The target was a ureidoglycolate hydrolase from a marine metagenome, and the sequence used may represent just one domain of it. The site was a largely hydrophobic surface of β-strands bordered by loops, and the binder was a nanobody. All structures and binding outcomes described here were computed rather than measured.

Target sequence: MSIFSAKKRKFPMNIKMMEKHPLGSQAFVPMSETKFFVFVAPKGKKPNTKKIESFIVPKQTGINYKPGIWHFPLISTKNMNFLVIDRKGIGNNLVIHNFKNEKISLKYK

Starting nanobody: QVQLVESGGGLVQAGGSLRLSCAASGFTLDGFIDAWYRQAPGKEREWVAAIDTGTGTTKYADSVKGRFTISRDNAKNTVYLQMNSLKPEDTAVYYCYVIGSGNYWGQGTQVTVSA

The two are predicted to dock like this:
């Protein structure tokens, strides 16, 4: 159980990576009442950037990523902290895909 | 139907103690994350403490460290918040929150700490 500090960001936002946790779910519990943004892509060998989905998560609501879902680290319009709960166990539970020759811009619909 | 029911709130003098309970029905708490939040009048709801009911790992907000203890009884499907050395600043509605396959909130229990 750890703390994730989401920094203030503005849209549109260019990204160079996405990540996944293939060995178990990962929950983020907000420590303040600020809304935040979630960007996900379906499971797969690589994130399908044409299928990136965005969500506004209202205040007082946490998220729990299913194993293997591609996501970008949580984004907010104010600095905010999250309690992070990961699976316990052996093995590397972090996979990063770096975009080398693609320009990926996050915006929400 | 999934429900979380808080109990154990009340009026207590500063320096006193209360034990809050969060009882779950409609699902088994074991392996979920249970967190307590509180909301004082005119303020935003704030996180207080959390427990991983599977592992027993706990974490506390700095304002309550050393005074509050979160614990679980998986056989009773219940999480507890033992609140000691209570201060007037601890006066709030206390909410139980559980995250697993979904998000669940209790209705809240009032804690009032008089000077």

Residues are numbered sequentially along each chain, not by an antibody scheme. On the target, the strands presented A27, V29, I63, L83 and I85, with the polar S25, N64 and R87 alongside. Around them lay the N-terminal M1 to I3, the stretch from P30 to E33, and a loop running from Q60 to G62. The starting nanobody, which served as the first lead, covered this surface with its CDRs and with framework residues including Y37, R45, W47 and W105.

Introducing N103H into the binder lowered its predicted affinity for the target. N103, in CDR3, had donated a hydrogen bond to the backbone of target G62. Histidine can also donate one, but its ring is bulkier and may not have suited the spacing. The variant could not be placed reliably on the target, so that explanation remained an inference.

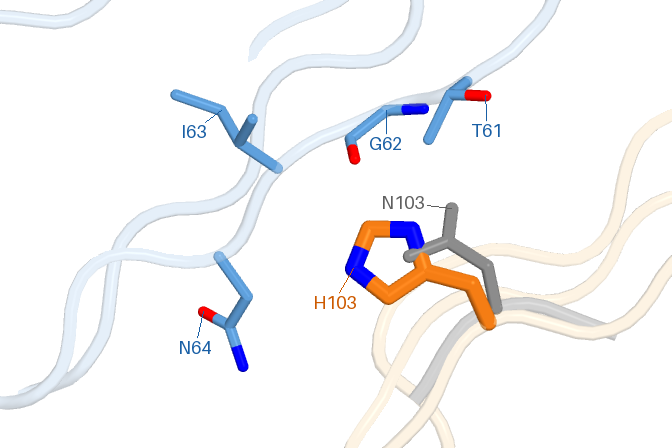
N103H near target T61, G62, I63 and N64, with the old side chain in gray, the new one in orange and the target's residues in blue. The close-ups each come from a single predicted structure, whose polar contacts are dashed; the discussion ignores those that don't recur across predictions.

Y97V appeared strongly detrimental to predicted binding. Y97, at the base of CDR3, had rested against target V29 and hydrogen-bonded to the backbone of G62. Valine kept the hydrophobic character but had neither the reach nor the flat face of the ring, and no convincing complex emerged.

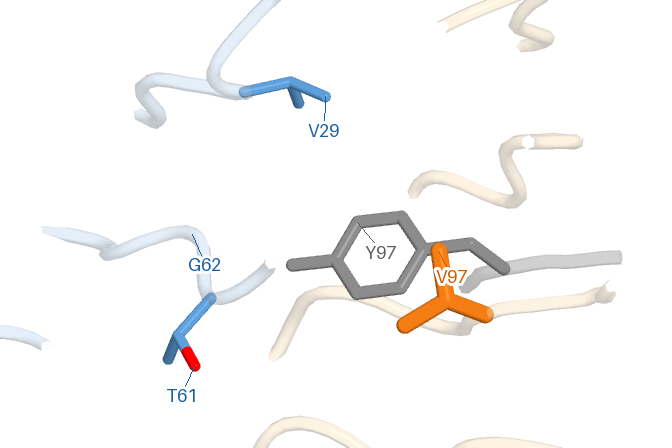
Y97V beside target V29, T61 and G62.

With A50S present, the binder's hold on the target was expected to loosen greatly. A50, in CDR2, had touched target M1, whereas the serine variant had no well-defined binding mode. Burying a hydroxyl against methionine may have been costly, although so small a contact hardly explained so large an effect.

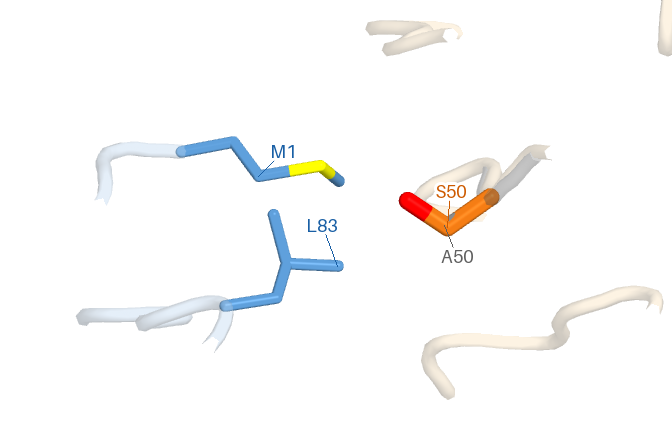
A50S, laid onto the earlier design's pose, with target M1 and L83.

Were the binder to take on Y97S, the predicted result would be a severe loss of binding. Serine retained a hydroxyl, but on a side chain presumably too short to reach the target's G62 backbone, and it offered little surface to V29. Here too the binder's position on the target was uncertain.

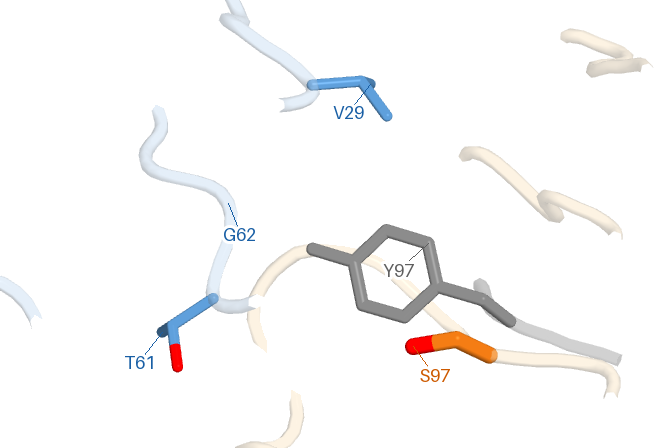
Y97S shown with target V29, T61 and G62.

In modelled binding, the D30P variant was improved, and it became the current lead. Neither aspartate nor proline at this CDR1 position made a lasting contact with the target, so the effect was probably indirect. Binder F32 gained contacts with target N64 and R87, and binder R45 with target Q60, while K59 lost touch with target L83 and I99 with target N64. Proline restricts the backbone and may have settled CDR1 into a shape that presented F32 better.

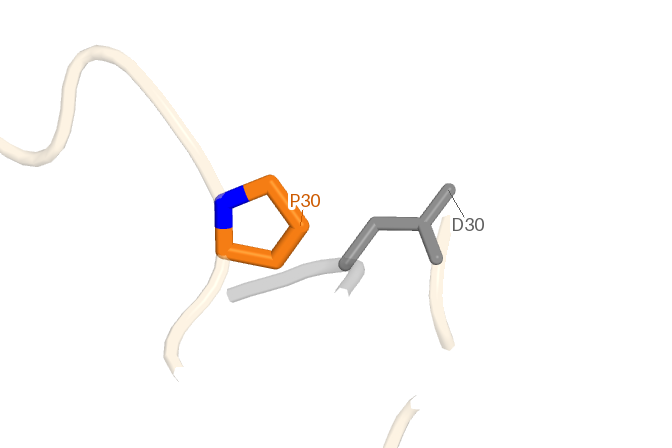
D30P, with no target residue close enough to be drawn.

According to the prediction, the T57E variant bound about as well as the current lead. T57, in CDR2, had only grazed target M1, whereas glutamate lay against it and hydrogen-bonded to its backbone. Meanwhile, binder F32 lost its contacts with target N64 and R87. The changes may have cancelled out, and the substitution was not kept.

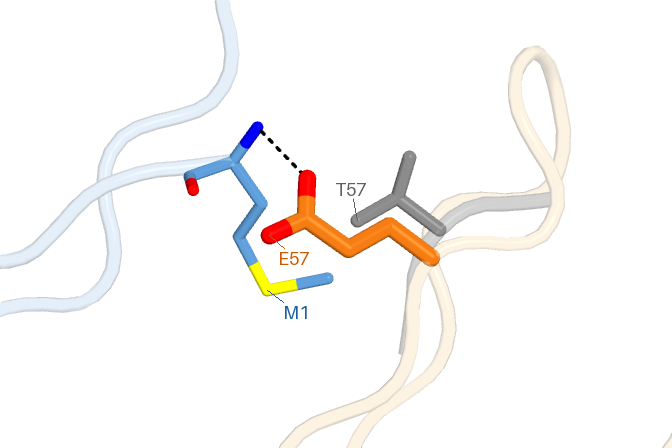
T57E next to target M1.

Introducing F32I left the binder's predicted affinity essentially where it was. In CDR1, the phenylalanine had lain against target S25, A27, N64 and R87. Isoleucine kept N64, picked up I85 and made a hydrogen bond from its backbone to R87. A branched hydrophobic side chain apparently served as well as the ring, and the current lead retained F32.

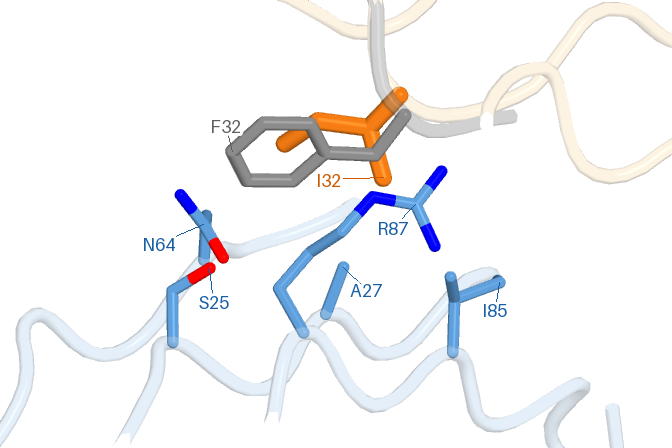
F32I among target S25, A27, N64, I85 and R87.

Y97K appeared highly damaging to computed binding. Lysine is long and can donate hydrogen bonds, but no trustworthy complex formed to replace the tyrosine's contacts with target V29 and G62. A flexible, charged chain was probably a poor stand-in for a rigid ring on this nonpolar patch.

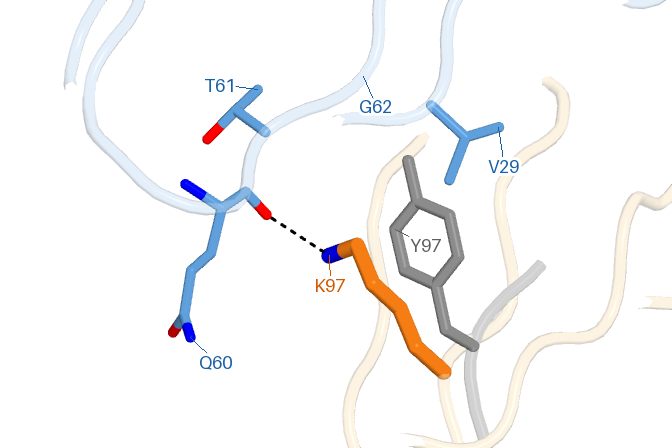
Y97K with target V29, Q60, T61 and G62.

With Y97I in place, the binder's grip was predicted to weaken sharply. Isoleucine is chemically a reasonable partner for target V29, yet this variant also lacked a dependable placement. Together with the valine result, this suggested that hydrophobicity alone was not enough at binder position 97.

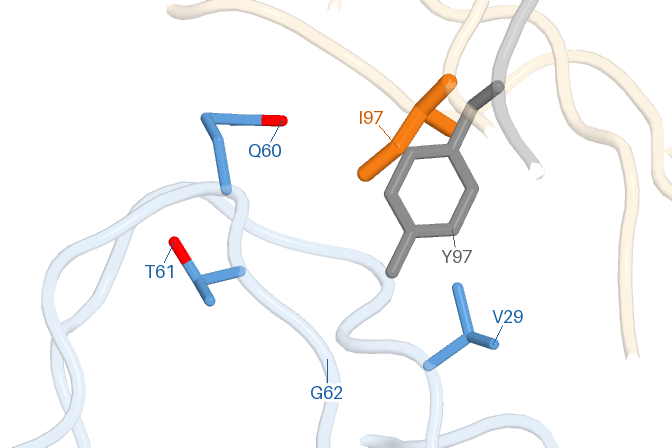
Y97I alongside target V29, Q60, T61 and G62.

Were the binder to take on I33L, the expected result would be an improvement in binding, and this variant became the current lead. The CDR1 isoleucine had contacted target V29 and I85. Leucine kept I85 and exchanged V29 for L83. Neighbouring F32 also reached target I85, while binder R45 lost target Q60. Leucine branches farther from the backbone than isoleucine does, which may have let it nest better against the aliphatic side chains of that strand.

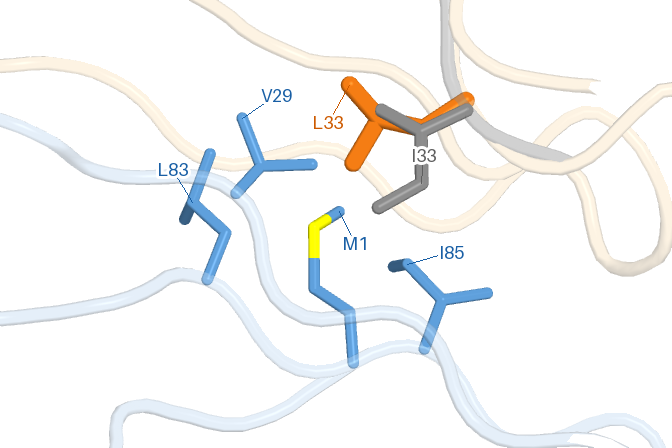
I33L with target M1, V29, L83 and I85.

As far as computed binding went, the I99F variant was improved, and it took over as the current lead, now carrying D30P+I33L+I99F. In CDR3, I99 had touched target V29, G62 and I63. Phenylalanine kept these and extended to A27 and N64, and binder L33 came into contact with target V29. The β-branched isoleucine may have been an awkward fit here, with the new side chain letting CDR3 and CDR1 sit together more snugly on the strands.

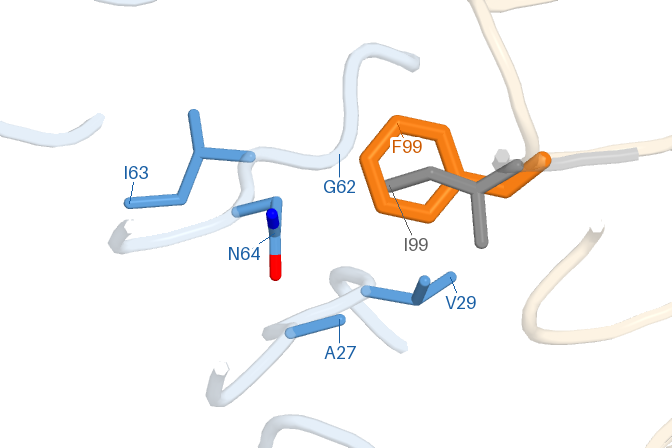
I99F against target A27, V29, G62, I63 and N64.

According to the prediction, the F99L variant bound much like the current lead, which therefore kept its phenylalanine. Leucine retained target V29 but gave up A27, G62, I63 and N64. The contacts did not explain why this cost so little. The ring's wider footprint was apparently dispensable, and what leucine and phenylalanine shared, a hydrophobic side chain without a β-branch, may have mattered more.

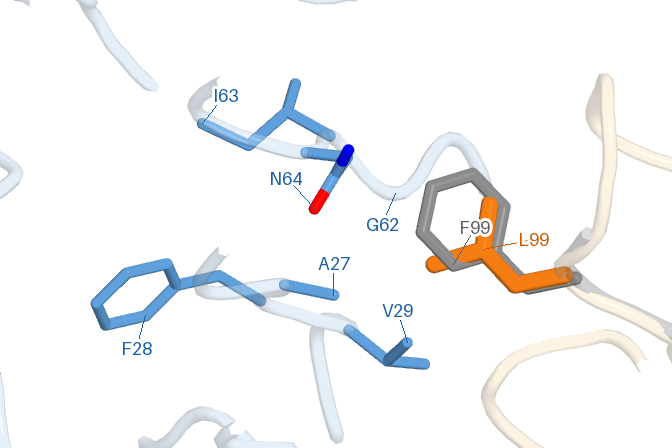
F99L near target A27, F28, V29, G62, I63 and N64.

Introducing D52L reduced the binder's predicted affinity. D52, in CDR2, had leaned on target I85 and formed a salt bridge with R87. Leucine kept I85 and added M1, but could not pair with the arginine, and binder F32 lost target A27, N64 and I85. The extra nonpolar contact seemingly did not repay the loss of a charge pair that may also have helped to position CDR1.

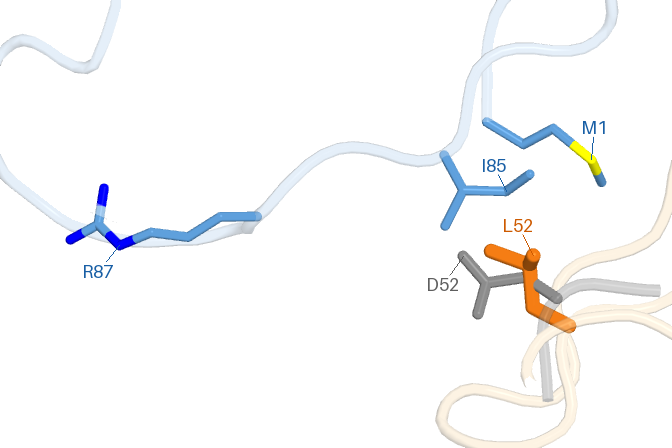
D52L with target M1, I85 and R87.

N103F appeared very unfavorable for modelled binding. In the current lead, N103 fitted against target T61 and G62 and hydrogen-bonded to the G62 backbone. Phenylalanine touched only T61. With no donor on its side chain and much more bulk, it was probably unable to approach the exposed backbone of this loop.

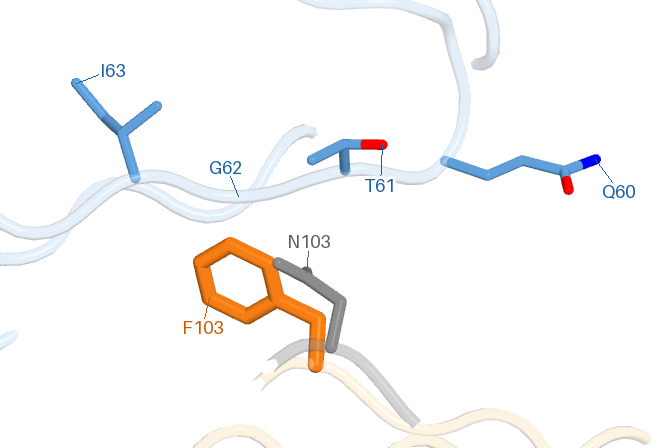
N103F beside target Q60, T61, G62 and I63.

With N103T present, the binder's hold was expected to loosen, though less drastically. Threonine preserved the contact with target T61 and the hydrogen bond to the G62 backbone, but no longer packed against the glycine. A hydrogen bond alone thus seemed insufficient, and the length and flat amide of asparagine probably fitted this loop more closely.

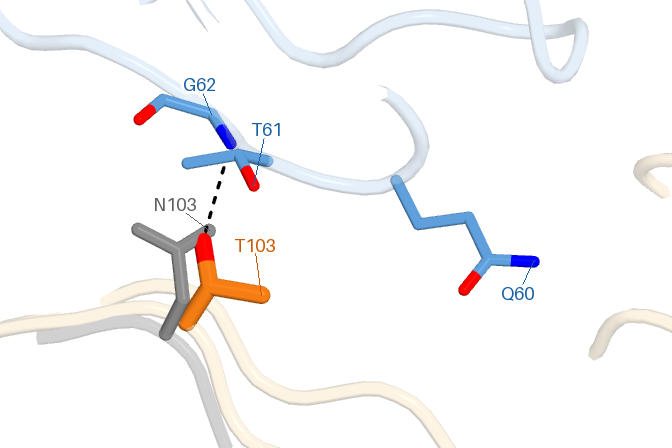
N103T next to target Q60, T61 and G62.

Were the binder to take on F32I, this time on top of I33L+I99F, the prediction would again be little change in binding. Both side chains contacted target A27, N64 and I85, and the hydrogen bond from the binder's backbone to R87 survived. Only the ring's packing against R87 was lost, apparently at little cost. F32 stayed in the current lead.

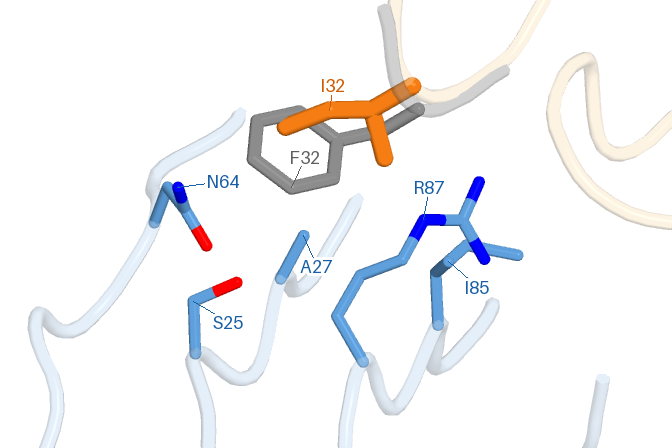
F32I in the later background, with target S25, A27, N64, I85 and R87.

In terms of predicted binding, the L33Y variant was badly impaired. Leucine had by now bridged target V29, L83 and I85, whereas tyrosine touched only I85. Binder F32 and D52 both lost their own contacts with that residue. The large, polar-tipped ring probably did not fit this aliphatic patch and displaced its neighbours.

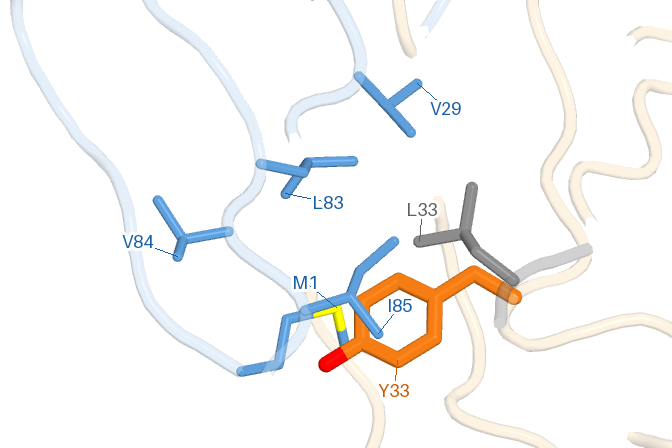
L33Y among target M1, V29, L83, V84 and I85.

According to the prediction, the Y97F variant bound no differently to speak of from the current lead, and it was not carried forward. Phenylalanine kept the contact with target V29 and gave up the hydrogen bond to the G62 backbone. Since valine, serine, lysine and isoleucine had all fared far worse, albeit in earlier backgrounds, the aromatic ring seemed to be what mattered, with the hydroxyl adding little.

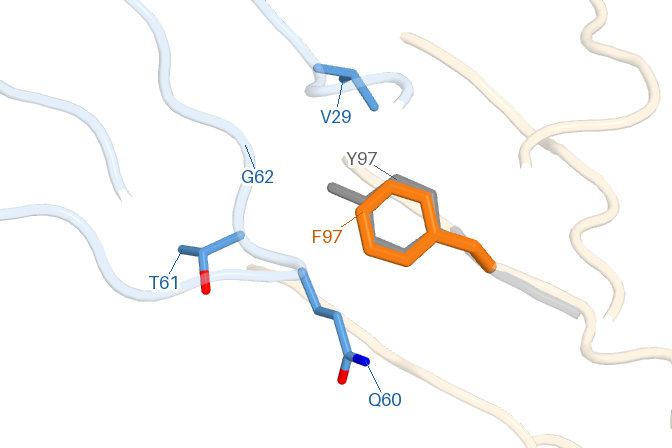
Y97F with target V29, Q60, T61 and G62.

The best design overall carried D30P+I33L+I99F. It was predicted to bind far better than the starting nanobody, and its interface was modelled with confidence.

Final nanobody: QVQLVESGGGLVQAGGSLRLSCAASGFTLPGFLDAWYRQAPGKEREWVAAIDTGTGTTKYADSVKGRFTISRDNAKNTVYLQMNSLKPEDTAVYYCYVFGSGNYWGQGTQVTVSA

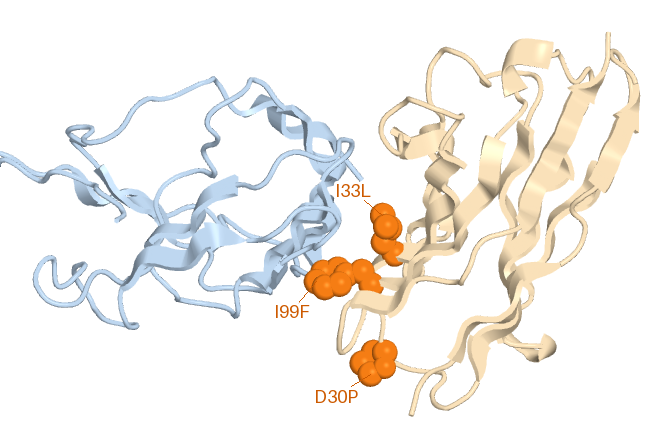
The whole final complex, with the target in pale blue, the binder in pale orange and the side chains that differ from the start as orange spheres.

Taken together, the predictions favored a binder that covered the target's A27, V29, L83 and I85 with well-fitted hydrophobic side chains. That meant an aromatic ring at binder position 97, either tyrosine or phenylalanine, leucine at 33, and phenylalanine or leucine at 99. Position 32 accepted phenylalanine or isoleucine, and proline at 30 helped without steadily touching the target. At the polar margins, the predictions favored asparagine at 103 against the target's G62 backbone and aspartate at 52 opposite its R87. The framework residues Y37, E44, R45, W47 and W105, along with K59 in CDR2, also made contact but were never varied, so their preferences remained unknown.

The predictions argued against the non-aromatic residues tried at binder position 97, tyrosine at 33, serine in place of A50, leucine at 52, and histidine, threonine or especially phenylalanine at 103. An added hydrogen bond at the periphery, as with T57E, brought no expected gain, and close fit over the hydrophobic strands seemed to count for more.